User: The target is an HPt domain-containing protein, with this sequence: MDEISKAEVLSNVLDAIALNELKDTICNNIVEEFIQIIDTYLEDTPQRLRSLSNAIIHGNAKTLQLEAHSLKSSSAIVGAKKLSLLCKQLEKLGRDGNINDAVLLVSQAMAEYVQVEAALQWECKVQHS

The starting minibinder has this one: MSPEEFEAVKRYYREHGVKERFRRLQEASGLRDLEDIRFVVKVARDLVKRKFGADATEEDILRLLL

Structure prediction before any mutation:
Amino acid sequence: MDEISKAEVLSNVLDAIALNELKDTICNNIVEEFIQIIDTYLEDTPQRLRSLSNAIIHGNAKTLQLEAHSLKSSSAIVGAKKLSLLCKQLEKLGRDGNINDAVLLVSQAMAEYVQVEAALQWECKVQHS
Amino acid sequence: MSPEEFEAVKRYYREHGVKERFRRLQEASGLRDLEDIRFVVKVARDLVKRKFGADATEEDILRLLL
């Protein structure tokens, strides 16, 4: 992917400031550590999204709140700002016991994750080249 | 994690300023409680395994970061 396409992906899906902070702080600019963080996020997040859906199906507002909180935090770390904001809303709905309004937001979070996954995979690919 | 392994990781953390850089990430990302940092702890455990061959516990990592 060329420089223009990379910039569009980062600006539309990933918070470049947060992503650069991650690289500079925790990763100490070591590519393998950055890739490990991204791999862990990509491994964990599908499971958390399924847990959010299951929480809605079973009416479990506590699980909705807790899983949304965890995904909010990990998404913020990797620069997935829109997904993190959706999870913040889901956390509040879980805290308020409002399962019905969470259905659409979980669907939106799943759709946003598709974009986040692609952007993060591209970011890891660029780090290797 | 054995005492020898813990001291090796602790030395690495000190030499690379890992503890201070983690604090900066907390401030930048708004990480405030233990639930917020569980993801980072999991990553740290995996990295310790890769770099040192050591099986760090969550408690081991928390002792190193905090």

Where do they meet?

Expert: The site is mostly helical. Binder helix 2 lies against target Thr25 and Ile26, and the following loop reaches target Ile77. Binder helix 3 covers target Ile37, Thr40 and Tyr41, beside the target's acidic Glu33, Glu43 and Asp44. All structures and outcomes here come from computed predictions, not from measurements of binding.

User: Taking the best design so far as the parent each time, what does the binder edit p.Ser29Ala do?

Expert: It is expected to help, and is carried forward. In helix 2, serine only grazes target Ala76 and Ile77, whereas alanine settles against Ile77. A methyl group probably suits this nonpolar patch better than a hydroxyl. Binder Lys42 also gains a salt bridge to target Glu43.

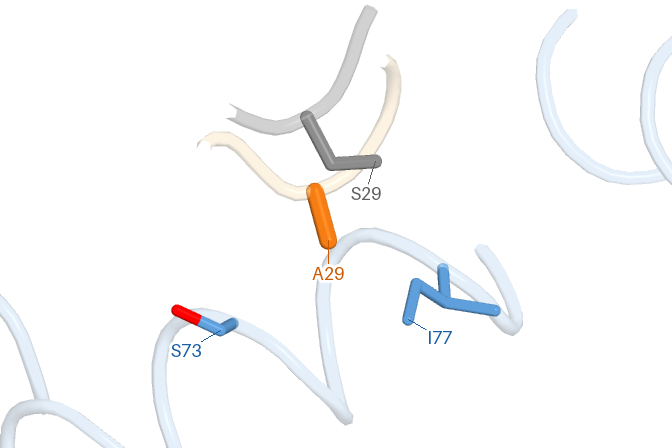
The p.Ser29Ala edit, with the old side chain gray, the new one orange, and target Ser73 and Ile77 blue. Each close-up shows one of several predicted models, with close polar atoms joined by dashes; some don't hold up in repeat predictions, and the text doesn't count them.

User: What about p.Lys42Tyr, in helix 3?

Expert: The modelled interface deteriorates sharply. The parent's lysine lies against target Thr40, Glu43 and Asp44, pairing with Glu43. The variant has no reliable predicted placement, so its contacts are unknown, but a neutral ring plausibly fits this acidic edge poorly.

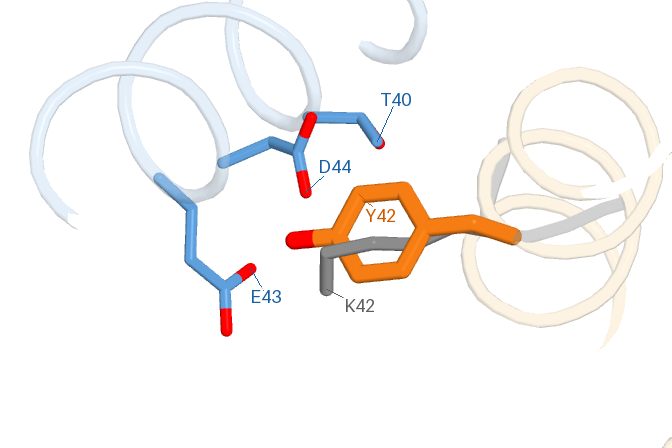
The p.Lys42Tyr variant laid onto the parent's pose, beside target Thr40, Glu43 and Asp44.

User: And p.Asp46Arg, one turn along?

Expert: This is expected to help greatly, and the variant becomes the parent. Both side chains touch target Gln36 and hydrogen-bond to target Thr40, but aspartate puts a negative charge near target Glu43, where arginine forms a salt bridge. Turning repulsion into attraction is the likely benefit. Binder Lys42 switches its bridge from target Glu43 to Asp44, while binder Arg50 and Lys51 lose theirs to target Asp39 and Glu32, respectively.

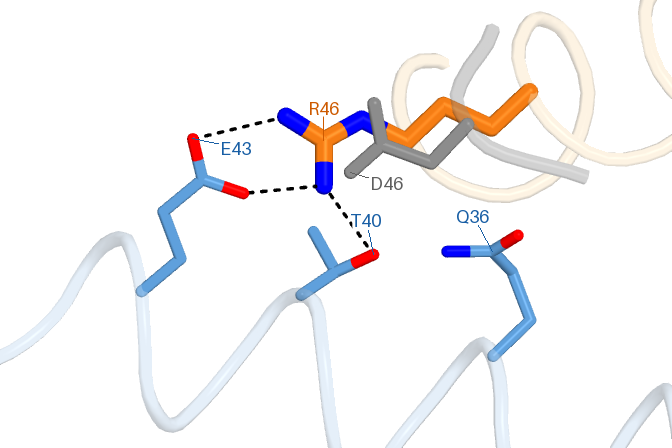
The p.Asp46Arg edit with target Gln36, Thr40 and Glu43.

User: How does p.Val43Leu fare?

Expert: It is expected to hurt badly. The helix 3 valine nestles against target Gln36, Ile37 and Thr40, and with leucine the binder cannot be placed confidently. Both are hydrophobic, so the longer side chain may simply not fit.

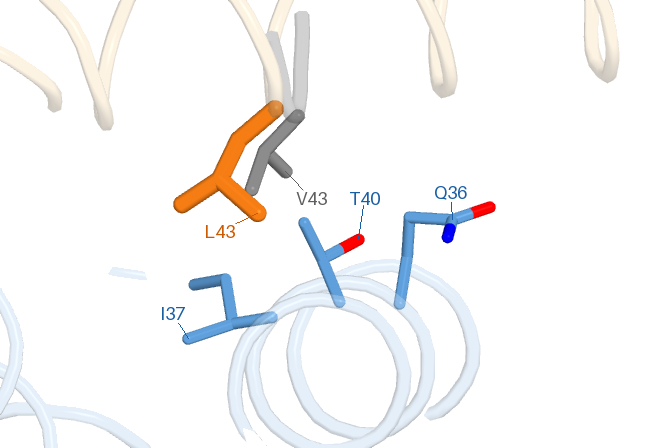
The p.Val43Leu variant on the parent's pose, with target Gln36, Ile37 and Thr40.

User: What follows from p.Arg50His?

Expert: The modelled interface deteriorates markedly. Late in helix 3, arginine only brushes target Glu32 and Gln36, and histidine rests more fully on both, so local contacts do not explain the result. Losses elsewhere may matter, including binder Phe39 against target Ile37 and binder Ala29 against target Ala76.

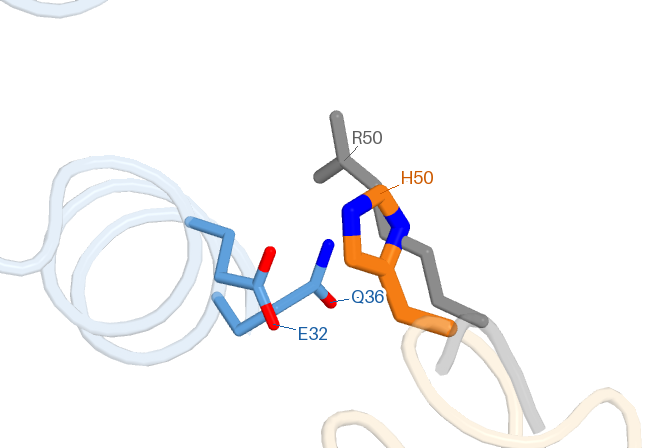
The p.Arg50His edit near target Glu32 and Gln36, with the parent laid onto the new pose.

User: What happens with p.Arg46Val?

Expert: Valine is expected to hurt considerably. It keeps the contact with target Gln36 but gives up arginine's hydrogen bond to target Thr40 and salt bridge to Glu43. A short hydrocarbon side chain can supply neither.

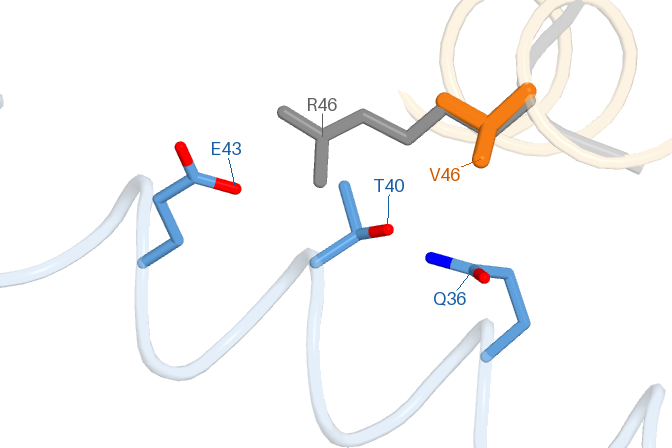
The p.Arg46Val edit beside target Gln36, Thr40 and Glu43.

User: Back in helix 2, what does p.Arg24Met do?

Expert: The modelled interface improves, and methionine is kept. Arginine rests on target Thr25, while methionine only skims target Thr25 and Ile26. An uncharged side chain may suit that neighborhood, but the contacts offer no clear explanation.

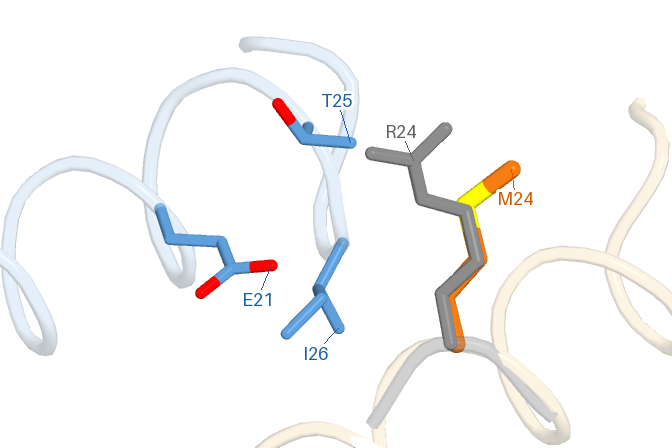
The p.Arg24Met edit with target Glu21, Thr25 and Ile26.

User: And p.Leu31His, in the loop?

Expert: It is expected to hurt severely. Leucine leans on target Ile77, whereas the more polar histidine finds no lasting partner, which suggests that nonpolar cover matters here. Binder Asp36 also loses its hydrogen bond to target His69, and binder Arg38 comes near the like-charged target Arg48.

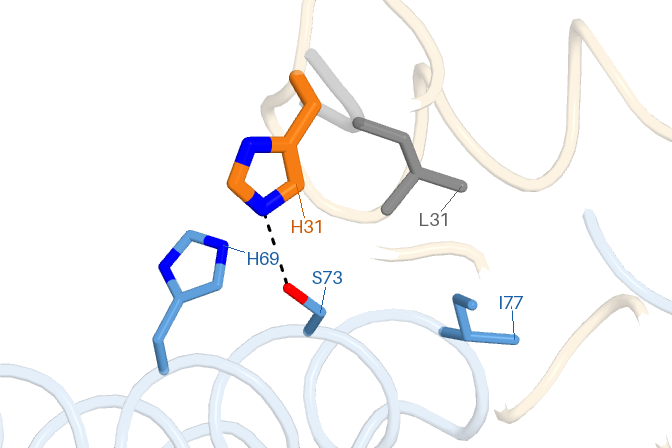
The p.Leu31His edit near target His69, Ser73 and Ile77.

User: How about p.Phe39His?

Expert: The modelled interface deteriorates greatly. From helix 3, phenylalanine spans target Ile37, Thr40, Tyr41, Ser74 and Ile77. With histidine, no dependable arrangement of the complex emerges. Its smaller, polar ring is probably a poor substitute in this largely hydrophobic center.

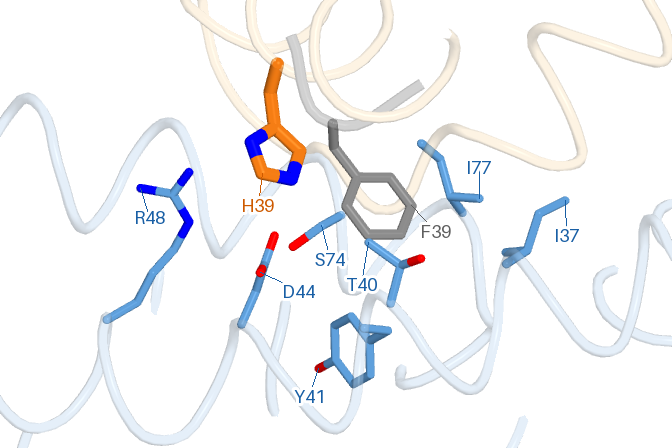
The p.Phe39His variant on the parent's pose, among target residues including Ile37, Tyr41 and Ile77.

User: What does p.Asp36His change?

Expert: This edit is expected to hurt a great deal. Early in helix 3, aspartate hydrogen-bonds to target His69 and Ser73, while histidine holds no consistent contact. The compact carboxylate may anchor this end of the interface, since binder Leu31 also comes off target Ile77.

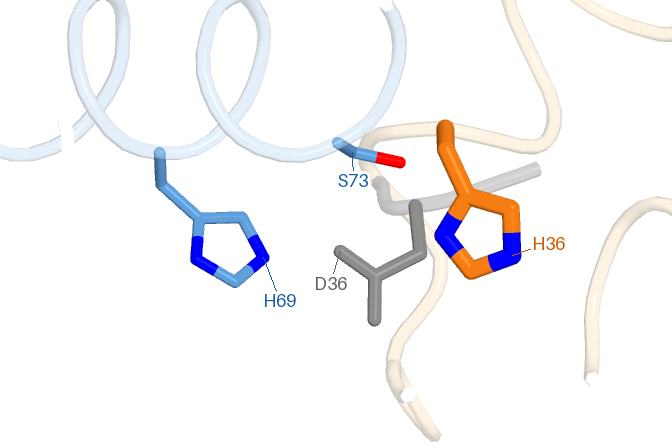
The p.Asp36His edit with target His69 and Ser73.

User: And p.Ala29Val?

Expert: The modelled interface is essentially unchanged, so the parent keeps alanine. Either residue sits against target Ala76 and Ile77, although with valine, binder Asp36 loses some packing against target Ser73. The patch seems to tolerate a slightly larger nonpolar group without rewarding it.

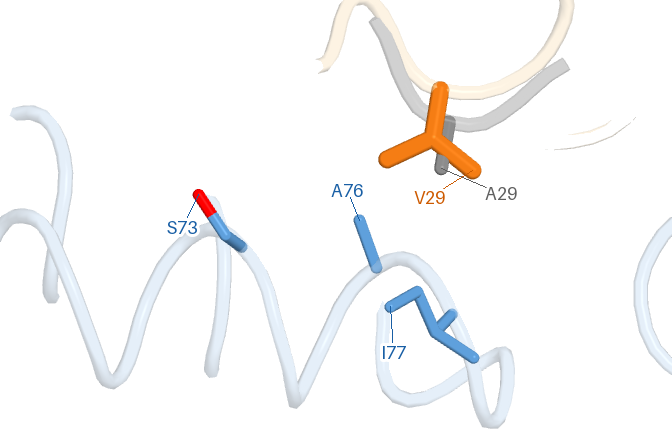
The p.Ala29Val edit beside target Ser73, Ala76 and Ile77.

User: What about p.Arg21Tyr together with p.Phe39Val?

Expert: Together they are expected to hurt heavily. The parent's Arg21, in helix 2, touches target Ile26 and Asn28, hydrogen-bonds to the Ile26 backbone and forms a salt bridge with target Glu33. Tyrosine lacks that charge, and valine lacks the reach of binder Phe39 across the hydrophobic center. The variant's position on the target is uncertain, and neither edit can be blamed alone.

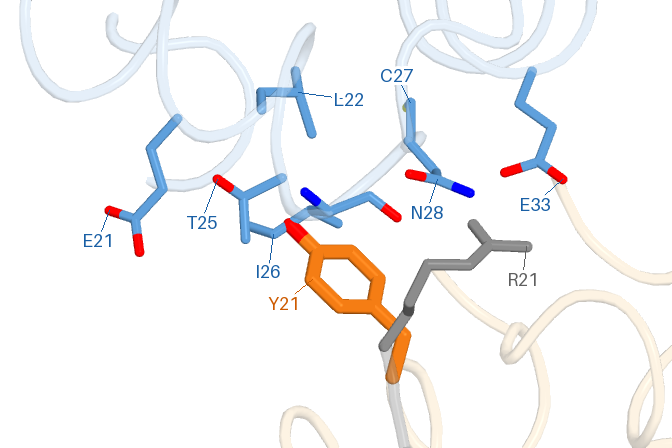
The p.Arg21Tyr edit on the parent's pose, near target Ile26, Asn28 and Glu33.

User: How does p.Arg46Tyr compare with the parent?

Expert: The modelled interface deteriorates steeply. Tyrosine lies against target Gln36 and Thr40 and hydrogen-bonds to Glu43, but arginine's salt bridge and its hydrogen bond to Thr40 are gone. Taken with aspartate and valine, this suggests that the position needs a positive charge, beyond merely reaching the glutamate.

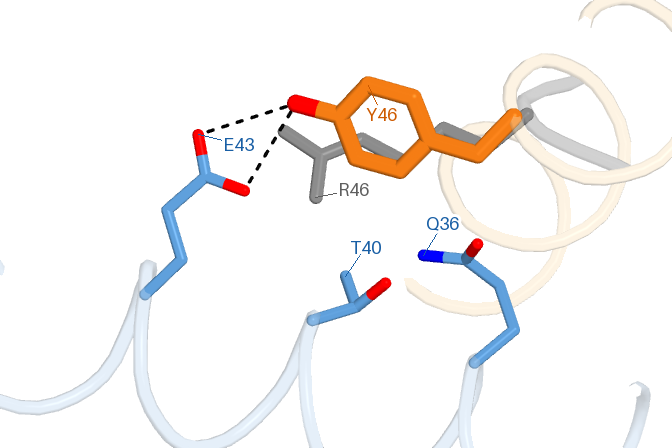
The p.Arg46Tyr edit with target Gln36, Thr40 and Glu43.

User: What is the effect of p.Val43Ala?

Expert: Alanine is expected to hurt substantially. It still meets target Ile37 and Thr40 but no longer reaches Gln36, and binder Ala29 leaves target Ala76 and Ile77. Gains such as a hydrogen bond from binder Tyr12 to target Glu33 do not compensate. With leucine also disfavored, the site appears to want valine's size and shape.

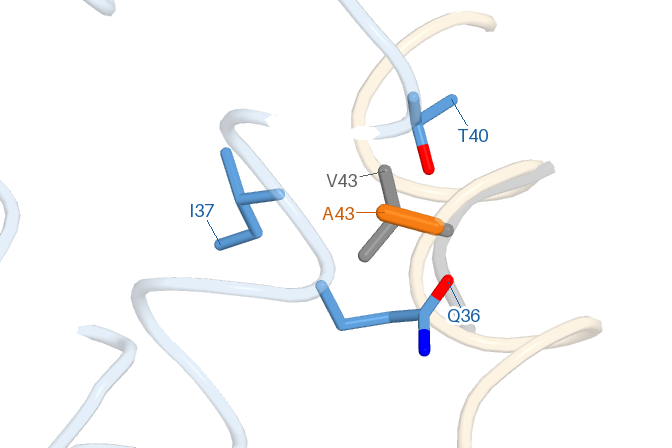
The p.Val43Ala edit beside target Gln36, Ile37 and Thr40.

User: And p.Val40Tyr with p.Lys51Arg, both in helix 3?

Expert: The modelled interface improves, and both edits enter the parent. Binder position 40 stays peripheral, trading a faint contact with target Ile77 for one with Ile37. At binder position 51, lysine has no regular partner, whereas arginine forms a salt bridge with target Glu33. That bridge is a plausible contributor, but no variant separates the two edits.

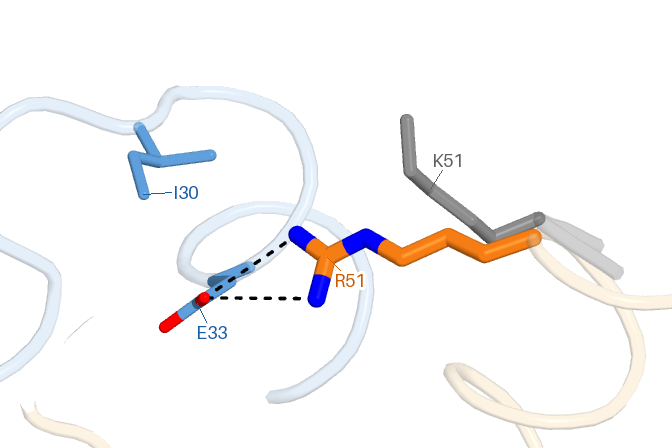
The p.Lys51Arg edit near target Ile30 and Glu33.

User: What does p.Leu25Gln do?

Expert: It is expected to hurt greatly. The helix 2 leucine links target Ile26 and Ile77, while glutamine keeps only Ile26. Binder Tyr40 now contacts both isoleucines, but binder Ala29 loses target Ala76 and Ile77. A polar amide probably sits poorly between these hydrophobic side chains.

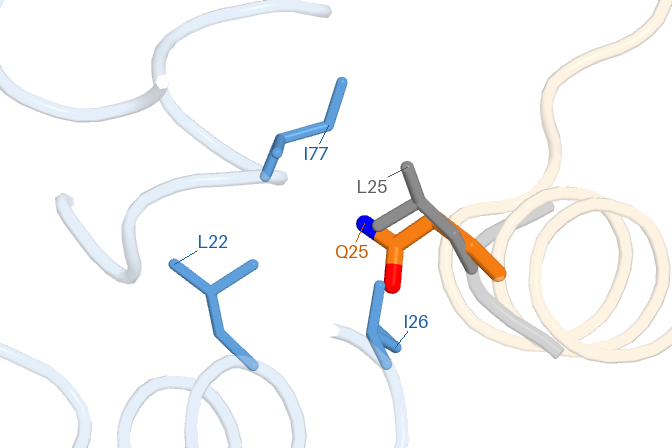
The p.Leu25Gln edit with target Leu22, Ile26 and Ile77.

User: How does p.Leu47Lys turn out?

Expert: The modelled interface deteriorates by a wide margin. Leucine, in helix 3, lies along target Glu33 and Gln36, and the lysine variant yields no trustworthy binding arrangement. Leucine may be covering the carbon portions of those side chains, so a nearby acid does not automatically call for a positive charge.

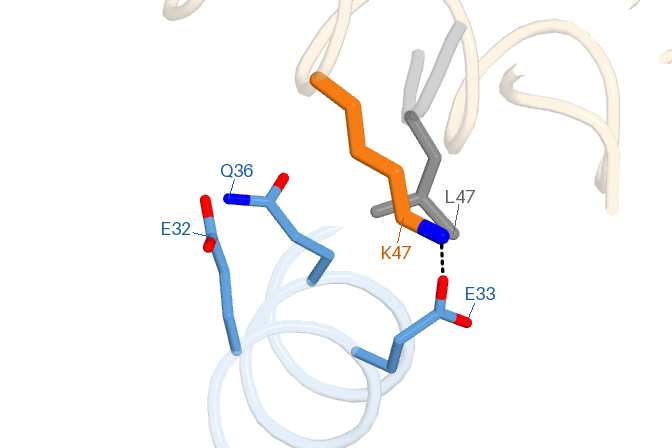
The p.Leu47Lys variant on the parent's pose, beside target Glu32, Glu33 and Gln36.

User: Which design ranks best overall?

Expert: The one combining p.Arg24Met, p.Ser29Ala, p.Val40Tyr, p.Asp46Arg and p.Lys51Arg. Its interface is confidently predicted and ranks far above that of the start. Its sequence is: MSPEEFEAVKRYYREHGVKERFRMLQEAAGLRDLEDIRFYVKVARRLVKRRFGADATEEDILRLLL

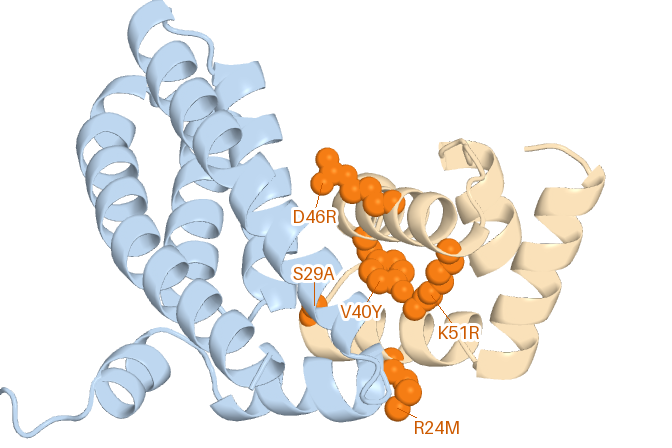
The whole complex, with the target pale blue, the binder pale orange and side chains that differ from the start as orange spheres.

User: So what does this target want from a binder?

Expert: The predictions favor a closely fitted hydrophobic center. On the binder, that means phenylalanine at 39, valine at 43, leucines at 25 and 31 against target Ile77, and another leucine at 47. Binder position 29 prefers a small nonpolar residue, either alanine or valine.

Around that center, they favor well-placed polar partners: binder Asp36 for target His69 and Ser73, binder Lys42 and Arg46 for target Asp44 and Glu43, and binder Arg50 for target Gln36. Binder Arg21 and Arg51 both pair with target Glu33, though their individual contributions are unresolved. Methionine is preferred to arginine at binder position 24, for unclear reasons.

What the predictions disfavor in the binder is polarity at 25, 31, 39 or 47, a larger or smaller residue at 43, histidine at 36 or 50, and loss of the positive charges at 42 and 46 that face the target's acidic edge.